# Nanobody variants against a bacterial cupin domain

Target, a bacterial cupin domain: MTARHITWTRDQASGRGEFEGAEFGSEVSIIFTRIDRPGEGPELHRHPYSETFIIRRGTVVFSDGISSFEASAGAVVVVPAGVPHRFTSKSEHLEMIDIHASGNFVTEWLDRPTESSQQAERSHAGHDDWPRQRA

Starting nanobody, numbered sequentially along the chain: QVQLQESGGGLVQPGGSLRLSCAASAFILSRRGNYWVRQAPEKGLEWVSTISGGDGVTYYKDSVKGRFTVSRDNAKNTLYLQMNSLKPEDAAQYYCATTQFRPNSGTEYRGQGTQVTVSS

Modelled complex:
Amino acid sequence: MTARHITWTRDQASGRGEFEGAEFGSEVSIIFTRIDRPGEGPELHRHPYSETFIIRRGTVVFSDGISSFEASAGAVVVVPAGVPHRFTSKSEHLEMIDIHASGNFVTEWLDRPTESSQQAERSHAGHDDWPRQRA
Amino acid sequence: QVQLQESGGGLVQPGGSLRLSCAASAFILSRRGNYWVRQAPEKGLEWVSTISGGDGVTYYKDSVKGRFTVSRDNAKNTLYLQMNSLKPEDAAQYYCATTQFRPNSGTEYRGQGTQVTVSS
């Protein structure tokens, strides 16, 4: 038998964890998401693959930058490939399982400064942007 | 590097008001959710209020709703907490904070805090 397993030792205690499936021969990657404060969540982004969220606890608001909807425990939310999205916890304790249909995470952030702001960025020196591709 | 600096704390009587400020450098507040937490002596951190990135939707702990107002001045890159009708139980060290996310994980940045004391 060549089945493999992953144990979330320390991260399970926090309710958070992630892995890239390619390391284990899988075509999916998984994030175990916990957000404790209402109003928290990642900014607008998209992936070249679909993403599925299983809401286990709490309430979350999903948005594509134009419209939004709420999802609560028991809901499954699917974001097709290429669709812009963000989500924000509406509750004090949000838990969900976030499945990326890819062996590796690939993320395009859509809220980054435009080309016209490059001079201000050099003097501002702000690195509030996270890497957009791989690792 | 990311820095958050709180100010505006002080001593007030019950029923009084204070306005806390949180100046940010090296990142833009409006691109992220920003929040206030507080810690009384020998207590854990308690979430107080959040203002979301972009659209500025506000959230409050029930115990402060109606008395506290969180706001953000994007031109000054500054977060505020207006605290009215202060009670002895509001006395705490107040911190502003923000989280930068990578997919669904993130790093919290938090200031050194400002003290609010409410004396009877």

All structures here are computed, and every effect on binding is a prediction drawn from them, not a measurement.

1. What does F101->V in the nanobody's CDR3 do? The variant is predicted to bind far worse. F101 lies against target I35, E40, G41 and P42, whereas the valine variant cannot be placed on the target with confidence. A short, branched side chain probably cannot cover the surface that the ring does. The starting design remains the parent, the best design so far, on which the next variant is built.

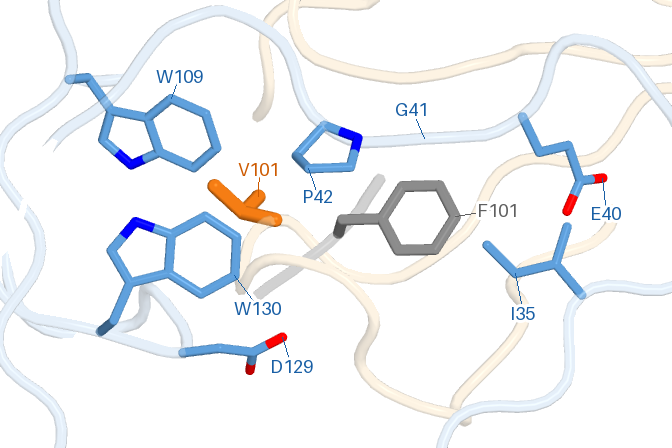
F101->V near target I35, E40, G41 and P42, with the old side chain gray, the new one orange and target residues blue. In every panel, a dashed line is a polar contact in that particular model; the text counts only contacts that most of the models share.

2. How does G106->Q in CDR3 affect binding? Predicted binding is much stronger. Glycine has no steady contact, while glutamine hydrogen-bonds to target R16 and the backbone of target R34. The pose shifts, giving binder R32 a salt bridge to target E43 and bringing binder S52 against target G39, although CDR3 loses some packing on target I31 and T33. The long amide side chain likely helps by reaching polar partners that glycine cannot. This variant becomes the parent.

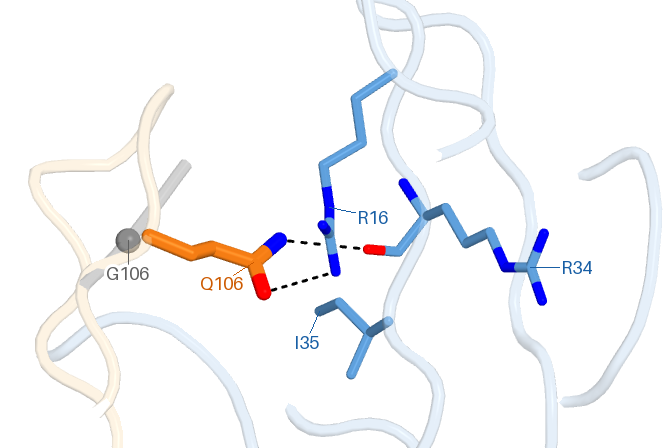
G106->Q with target R16, R34 and I35.

3. What follows from R32->F in CDR1? This swap is predicted to impair binding. Arginine pairs with target E43 and rests on target W130, but phenylalanine only grazes target G41. In the shifted pose, binder I28 meets target S117 and binder R31 forms a salt bridge with target E121. Here the ring seems to find too little packing to repay the lost contacts, and the parent keeps R32.

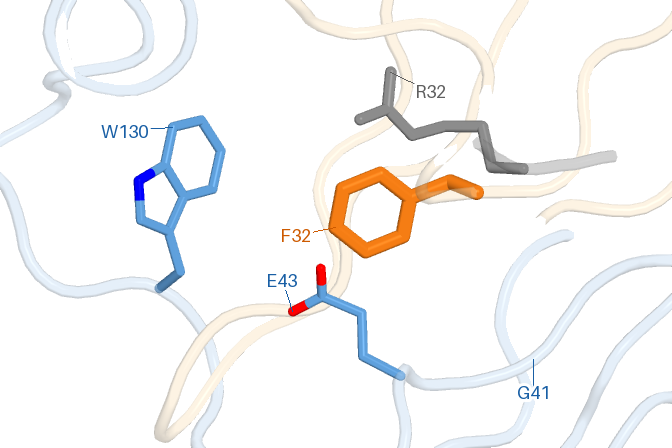
R32->F beside target G41, E43 and W130.

4. Does Q100->I in CDR3 change anything? Predicted binding stays about the same. Glutamine lies against target W130, and isoleucine, after a shift in pose, has no lasting partner. That suggests the glutamine contact contributes little in this setting. The swap is not carried forward.

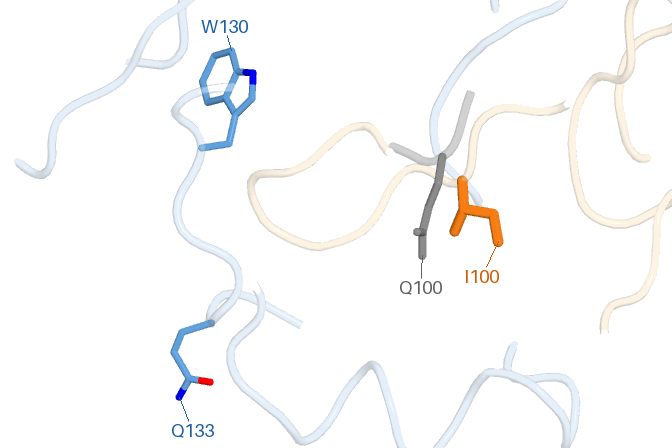
Q100->I near target W130 and Q133.

5. How does S52->Y in CDR2 fare? The variant is predicted to bind much more weakly. Serine sits against target G39, and with tyrosine no reliable pose emerges. Because glycine has no side chain, a binder can come very close to the target's backbone there, which may leave no room for a large ring. S52 stays.

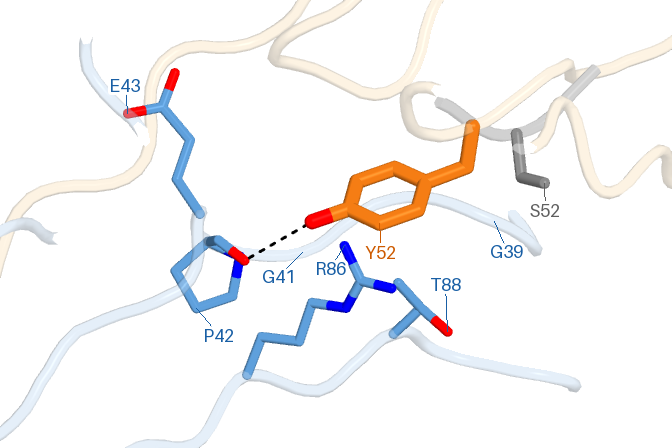
S52->Y with target G39, G41, R86 and T88.

6. What happens when CDR3 takes both Q100->Y and N104->L? Predicted binding is weaker. Tyrosine trades glutamine's contact with target W130 for a hydrogen bond to target R112 and packing against R112 and E121. Leucine meets target F105, giving up asparagine's hydrogen bond to target E18 and contact with target I31. The altered pose also puts binder R102 near target R132. The lost bond or these like charges could be responsible, but the two swaps cannot be judged separately. Neither is kept.

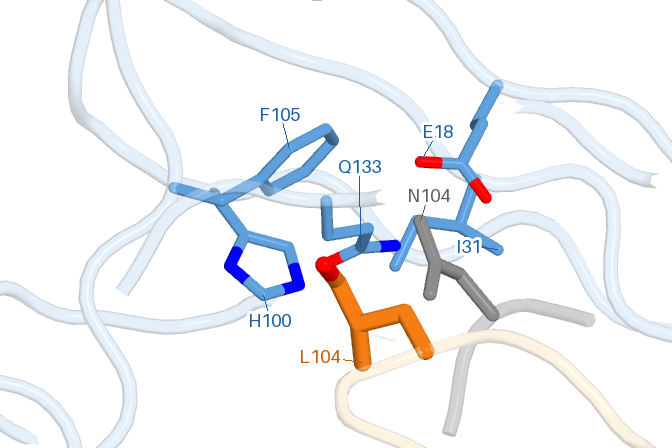
N104->L among target E18, I31 and F105.

7. What is the effect of F101->M in CDR3? It is predicted to impair binding severely. Methionine still reaches target I35, G41 and P42, but it misses target E40 and the pose moves. Taken with the valine result, this suggests that hydrophobicity alone is not enough and that this stretch of the target suits a broad, rigid ring. The parent retains F101.

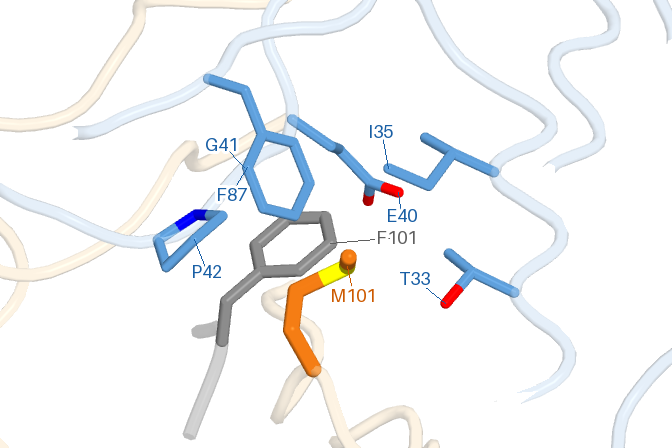
F101->M with target I35, E40, G41 and P42.

8. How do the CDR3 swaps F101->L and N104->G work together? The pair is predicted to bind far worse. In the parent, F101 covers target I35 and E40 to P42, while N104 engages target E18 and I31. The variant has no trustworthy pose to compare. Losing the ring is a plausible cause, given the other swaps at 101, but the glycine's own effect is unknown. The parent is unchanged.

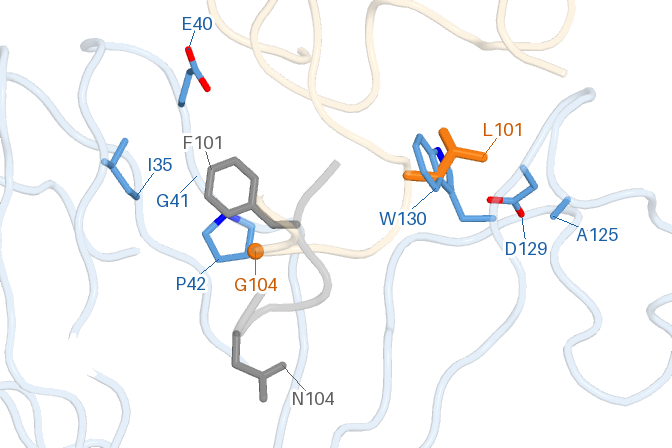
F101->L and N104->G laid onto the parent's pose, near target I35, E40, G41 and P42.

9. What does G33->Q do in CDR1? Predicted binding is much weaker. Glycine just brushes target G39, whereas glutamine presses against target G39 and E40 and hydrogen-bonds to the backbone of G39 and G41. However, the pose shifts: binder R32 loses its salt bridge to target E43, binder S52 leaves target G39, and binder Q106 loses its bond to target R34. The added bulk appears to gain local contacts at the expense of the wider fit, so G33 stays.

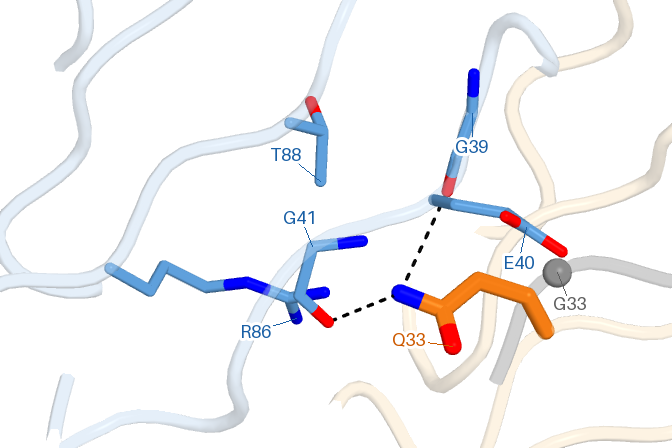
G33->Q beside target G39, E40 and G41.

10. What comes of combining Y35->F in CDR1 with T50->I and G53->D in CDR2? The variant is predicted to bind worse. Positions 35 and 50 still lie against the target, but without hydroxyls they lose their hydrogen bonds to target R37 and the P38 backbone, respectively. Where G53 skimmed target G39, aspartate forms a salt bridge with target R86, and in the new pose binder W47 hydrogen-bonds to target E92. The lost bonds may outweigh these gains, though no swap is tested alone. All three are dropped.

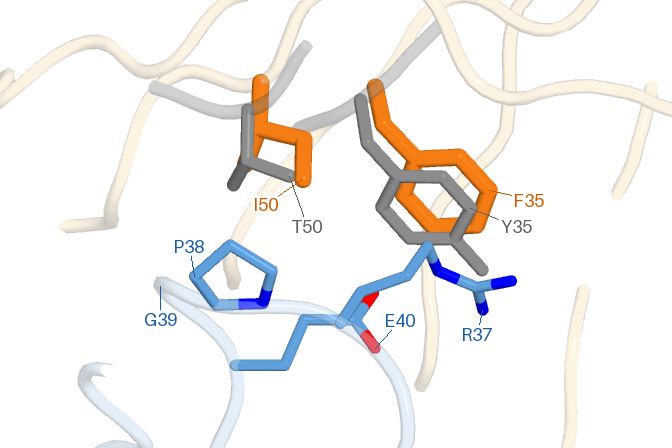
T50->I and Y35->F with target R37, P38, G39 and E40.

11. Does N104->D in CDR3 matter? With it, the nanobody is predicted to bind more weakly. Asparagine hydrogen-bonds to target E18 and contacts target I31, while aspartate hardly reaches E18. As the pose moves, binder P103 meets target F105 and binder E108 loses a salt bridge to target R37. Aspartate lacks the amide's hydrogen-bond donor and is probably repelled by the target's glutamate. The parent keeps N104.

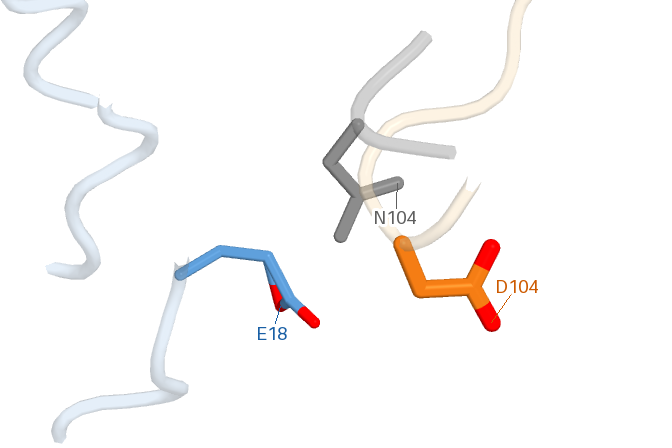
N104->D near target E18, with the parent laid onto the new pose.

12. What about S105->T, also in CDR3? This swap is predicted to improve binding. Serine has no stable contact in the parent, and threonine makes only glancing contact with target R10 and E18 in a shifted pose. Those contacts do not explain the gain, though a branched side chain might steady the loop. The variant becomes the parent.

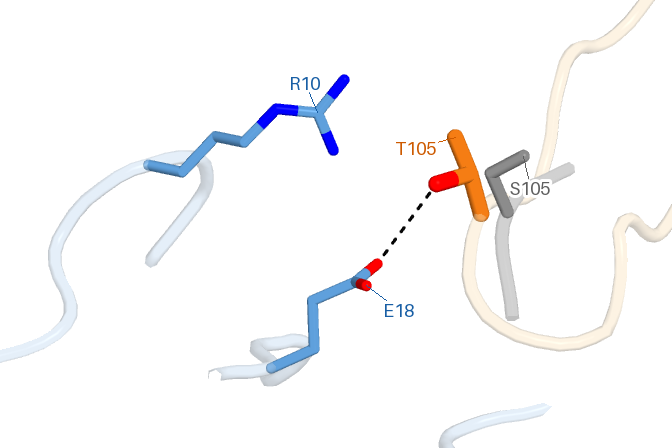
S105->T with target R10 and E18.

13. How does the nanobody respond to P103->G and N104->A in CDR3? It is predicted to bind more tightly. In the current parent, proline rests on target T107 and W109, and asparagine on target E18, I31 and F105. Glycine makes only light contacts, but alanine settles along target R16, G17 and E18, with a backbone hydrogen bond to E18. The new pose adds a salt bridge from binder R102 to target E43, a hydrogen bond from binder T99 to target R37, and contact between binder R31 and target D111. Together, the smaller residues may let the loop fit more closely. Both carry forward.

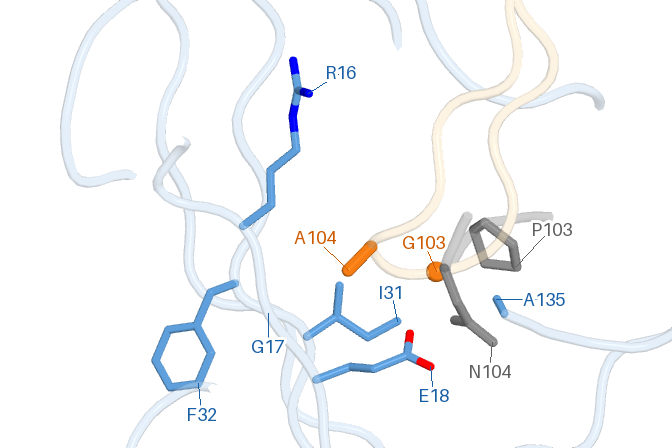
P103->G and N104->A near target R16, G17, E18 and I31, with the parent laid onto the new pose.

14. What results from S52->L in CDR2? The variant is predicted to bind far worse. Leucine contacts target G39, just as serine does. Binder T99 loses its hydrogen bond to target R37, while binder E108 gains a salt bridge to that arginine and binder R32 and I100's neighborhood aside, binder R32 and Q100 meet target W130. These changes do not readily explain so large a drop, but the tyrosine result also points to a size limit at 52. Serine is retained.

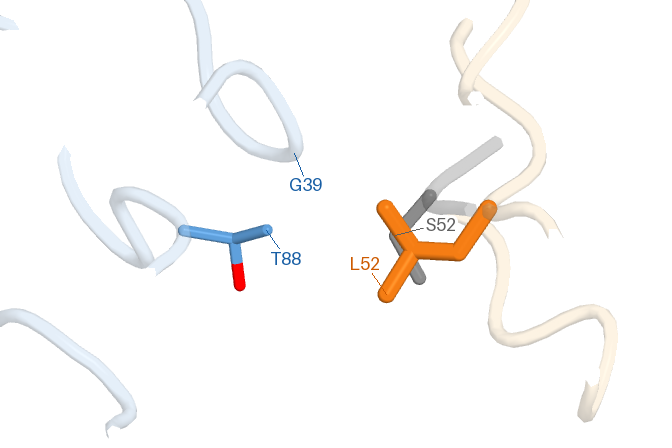
S52->L beside target G39 and T88.

15. Does S30->F in CDR1 make a difference? Predicted binding is essentially unchanged. Serine only skims target S117, and phenylalanine finds no consistent partner. This position seems to lie at the rim of the interface, where a ring is tolerated but adds little. The parent stays as it is.

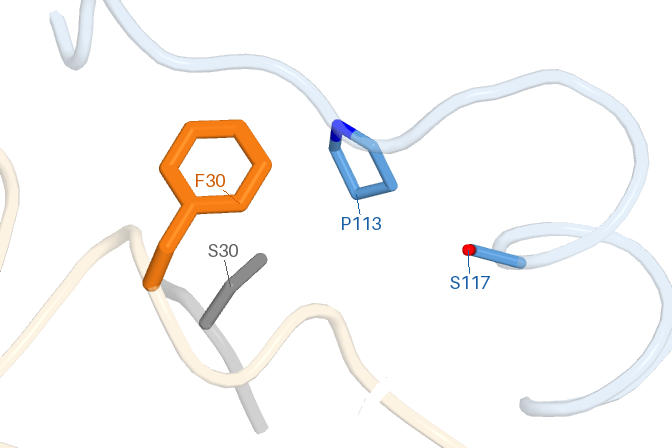
S30->F near target P113 and S117.

16. What happens with R32->F in CDR1 plus A104->G in CDR3? The variant is predicted to bind about as well as the parent. Phenylalanine gives up the salt bridge to target E43 but lies against both E43 and W130. Glycine keeps the backbone bond to target E18 while losing alanine's packing along target R16 to E18. Binder Q100 and Y109 also reach target W130, and binder K61 pairs with target E92. Gains and losses may cancel, and neither swap is adopted here.

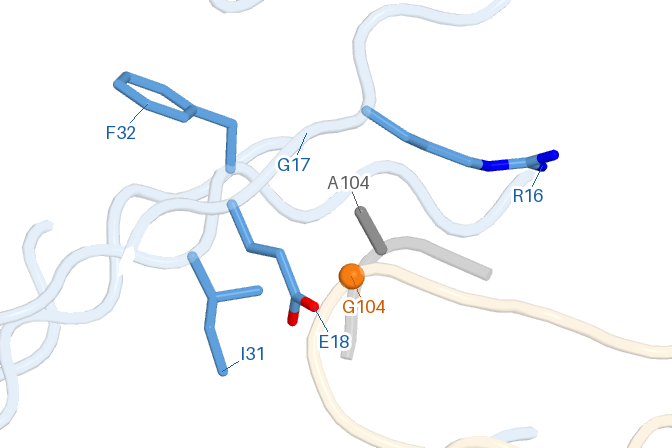
A104->G with target R16, G17 and E18.

17. How do I28->T and R32->F in CDR1 combine with Q100->I in CDR3? Predicted binding is stronger. Threonine loses isoleucine's contact with target E121, and F32 exchanges the salt bridge for packing against target E43 and W130. Binder I100, replacing a glutamine with no steady partner, joins binder Y109 on that tryptophan. Binder A104 gains a backbone bond to target R16 as binder Q106 loses its bond there, and binder R31 leaves target D111. A hydrophobic cluster around target W130 may explain the gain. No single swap earns the credit, and neither R32->F nor Q100->I helps alone in an earlier parent. All three are kept.

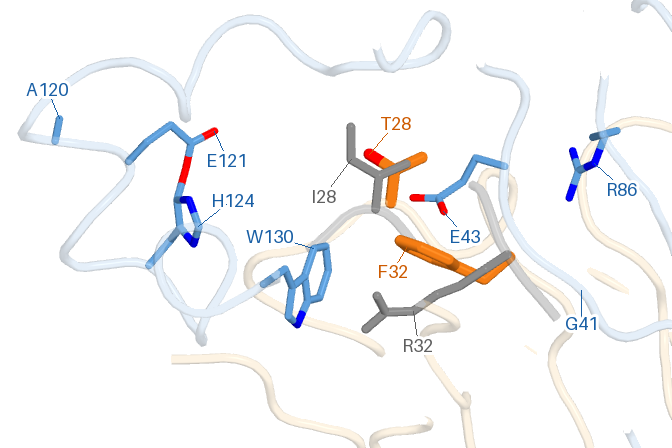
R32->F and I28->T with target E43, E121 and W130.

This last variant is the best overall and is predicted to bind far better than the start. It carries I28->T, R32->F, Q100->I, P103->G, N104->A, S105->T and G106->Q.

Its sequence is: QVQLQESGGGLVQPGGSLRLSCAASAFTLSRFGNYWVRQAPEKGLEWVSTISGGDGVTYYKDSVKGRFTVSRDNAKNTLYLQMNSLKPEDAAQYYCATTIFRGATQTEYRGQGTQVTVSS

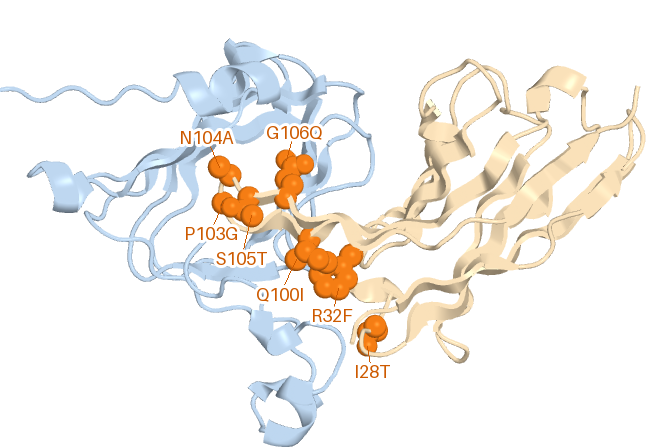
The whole final complex, with the target pale blue, the binder pale orange and side chains that differ from the start as orange spheres.

The predictions favor a binder that fits closely around the target loop from R37 to P42. Binder position 101 calls for phenylalanine, while G33 and S52 should stay small beside target G39. Binder W47 and Y59 supply aromatic packing against target P38. The hydroxyls of binder Y35 and T50 hydrogen-bond to the same loop and look worth keeping, although their removal is tested only in combination.

Along target R16 to E18 and R34, the predictions favor small residues at binder 103 and 104 together, threonine at 105, and a glutamine at 106 that reaches the target's backbone. Around target W130, they favor the hydrophobic group of binder F32, I100 and Y109, with binder R31 and R102 providing positive charge for target E43. The changes to avoid are aliphatic replacements at binder 101, bulk at binder 33 or 52, and a negative charge at binder 104, next to target E18.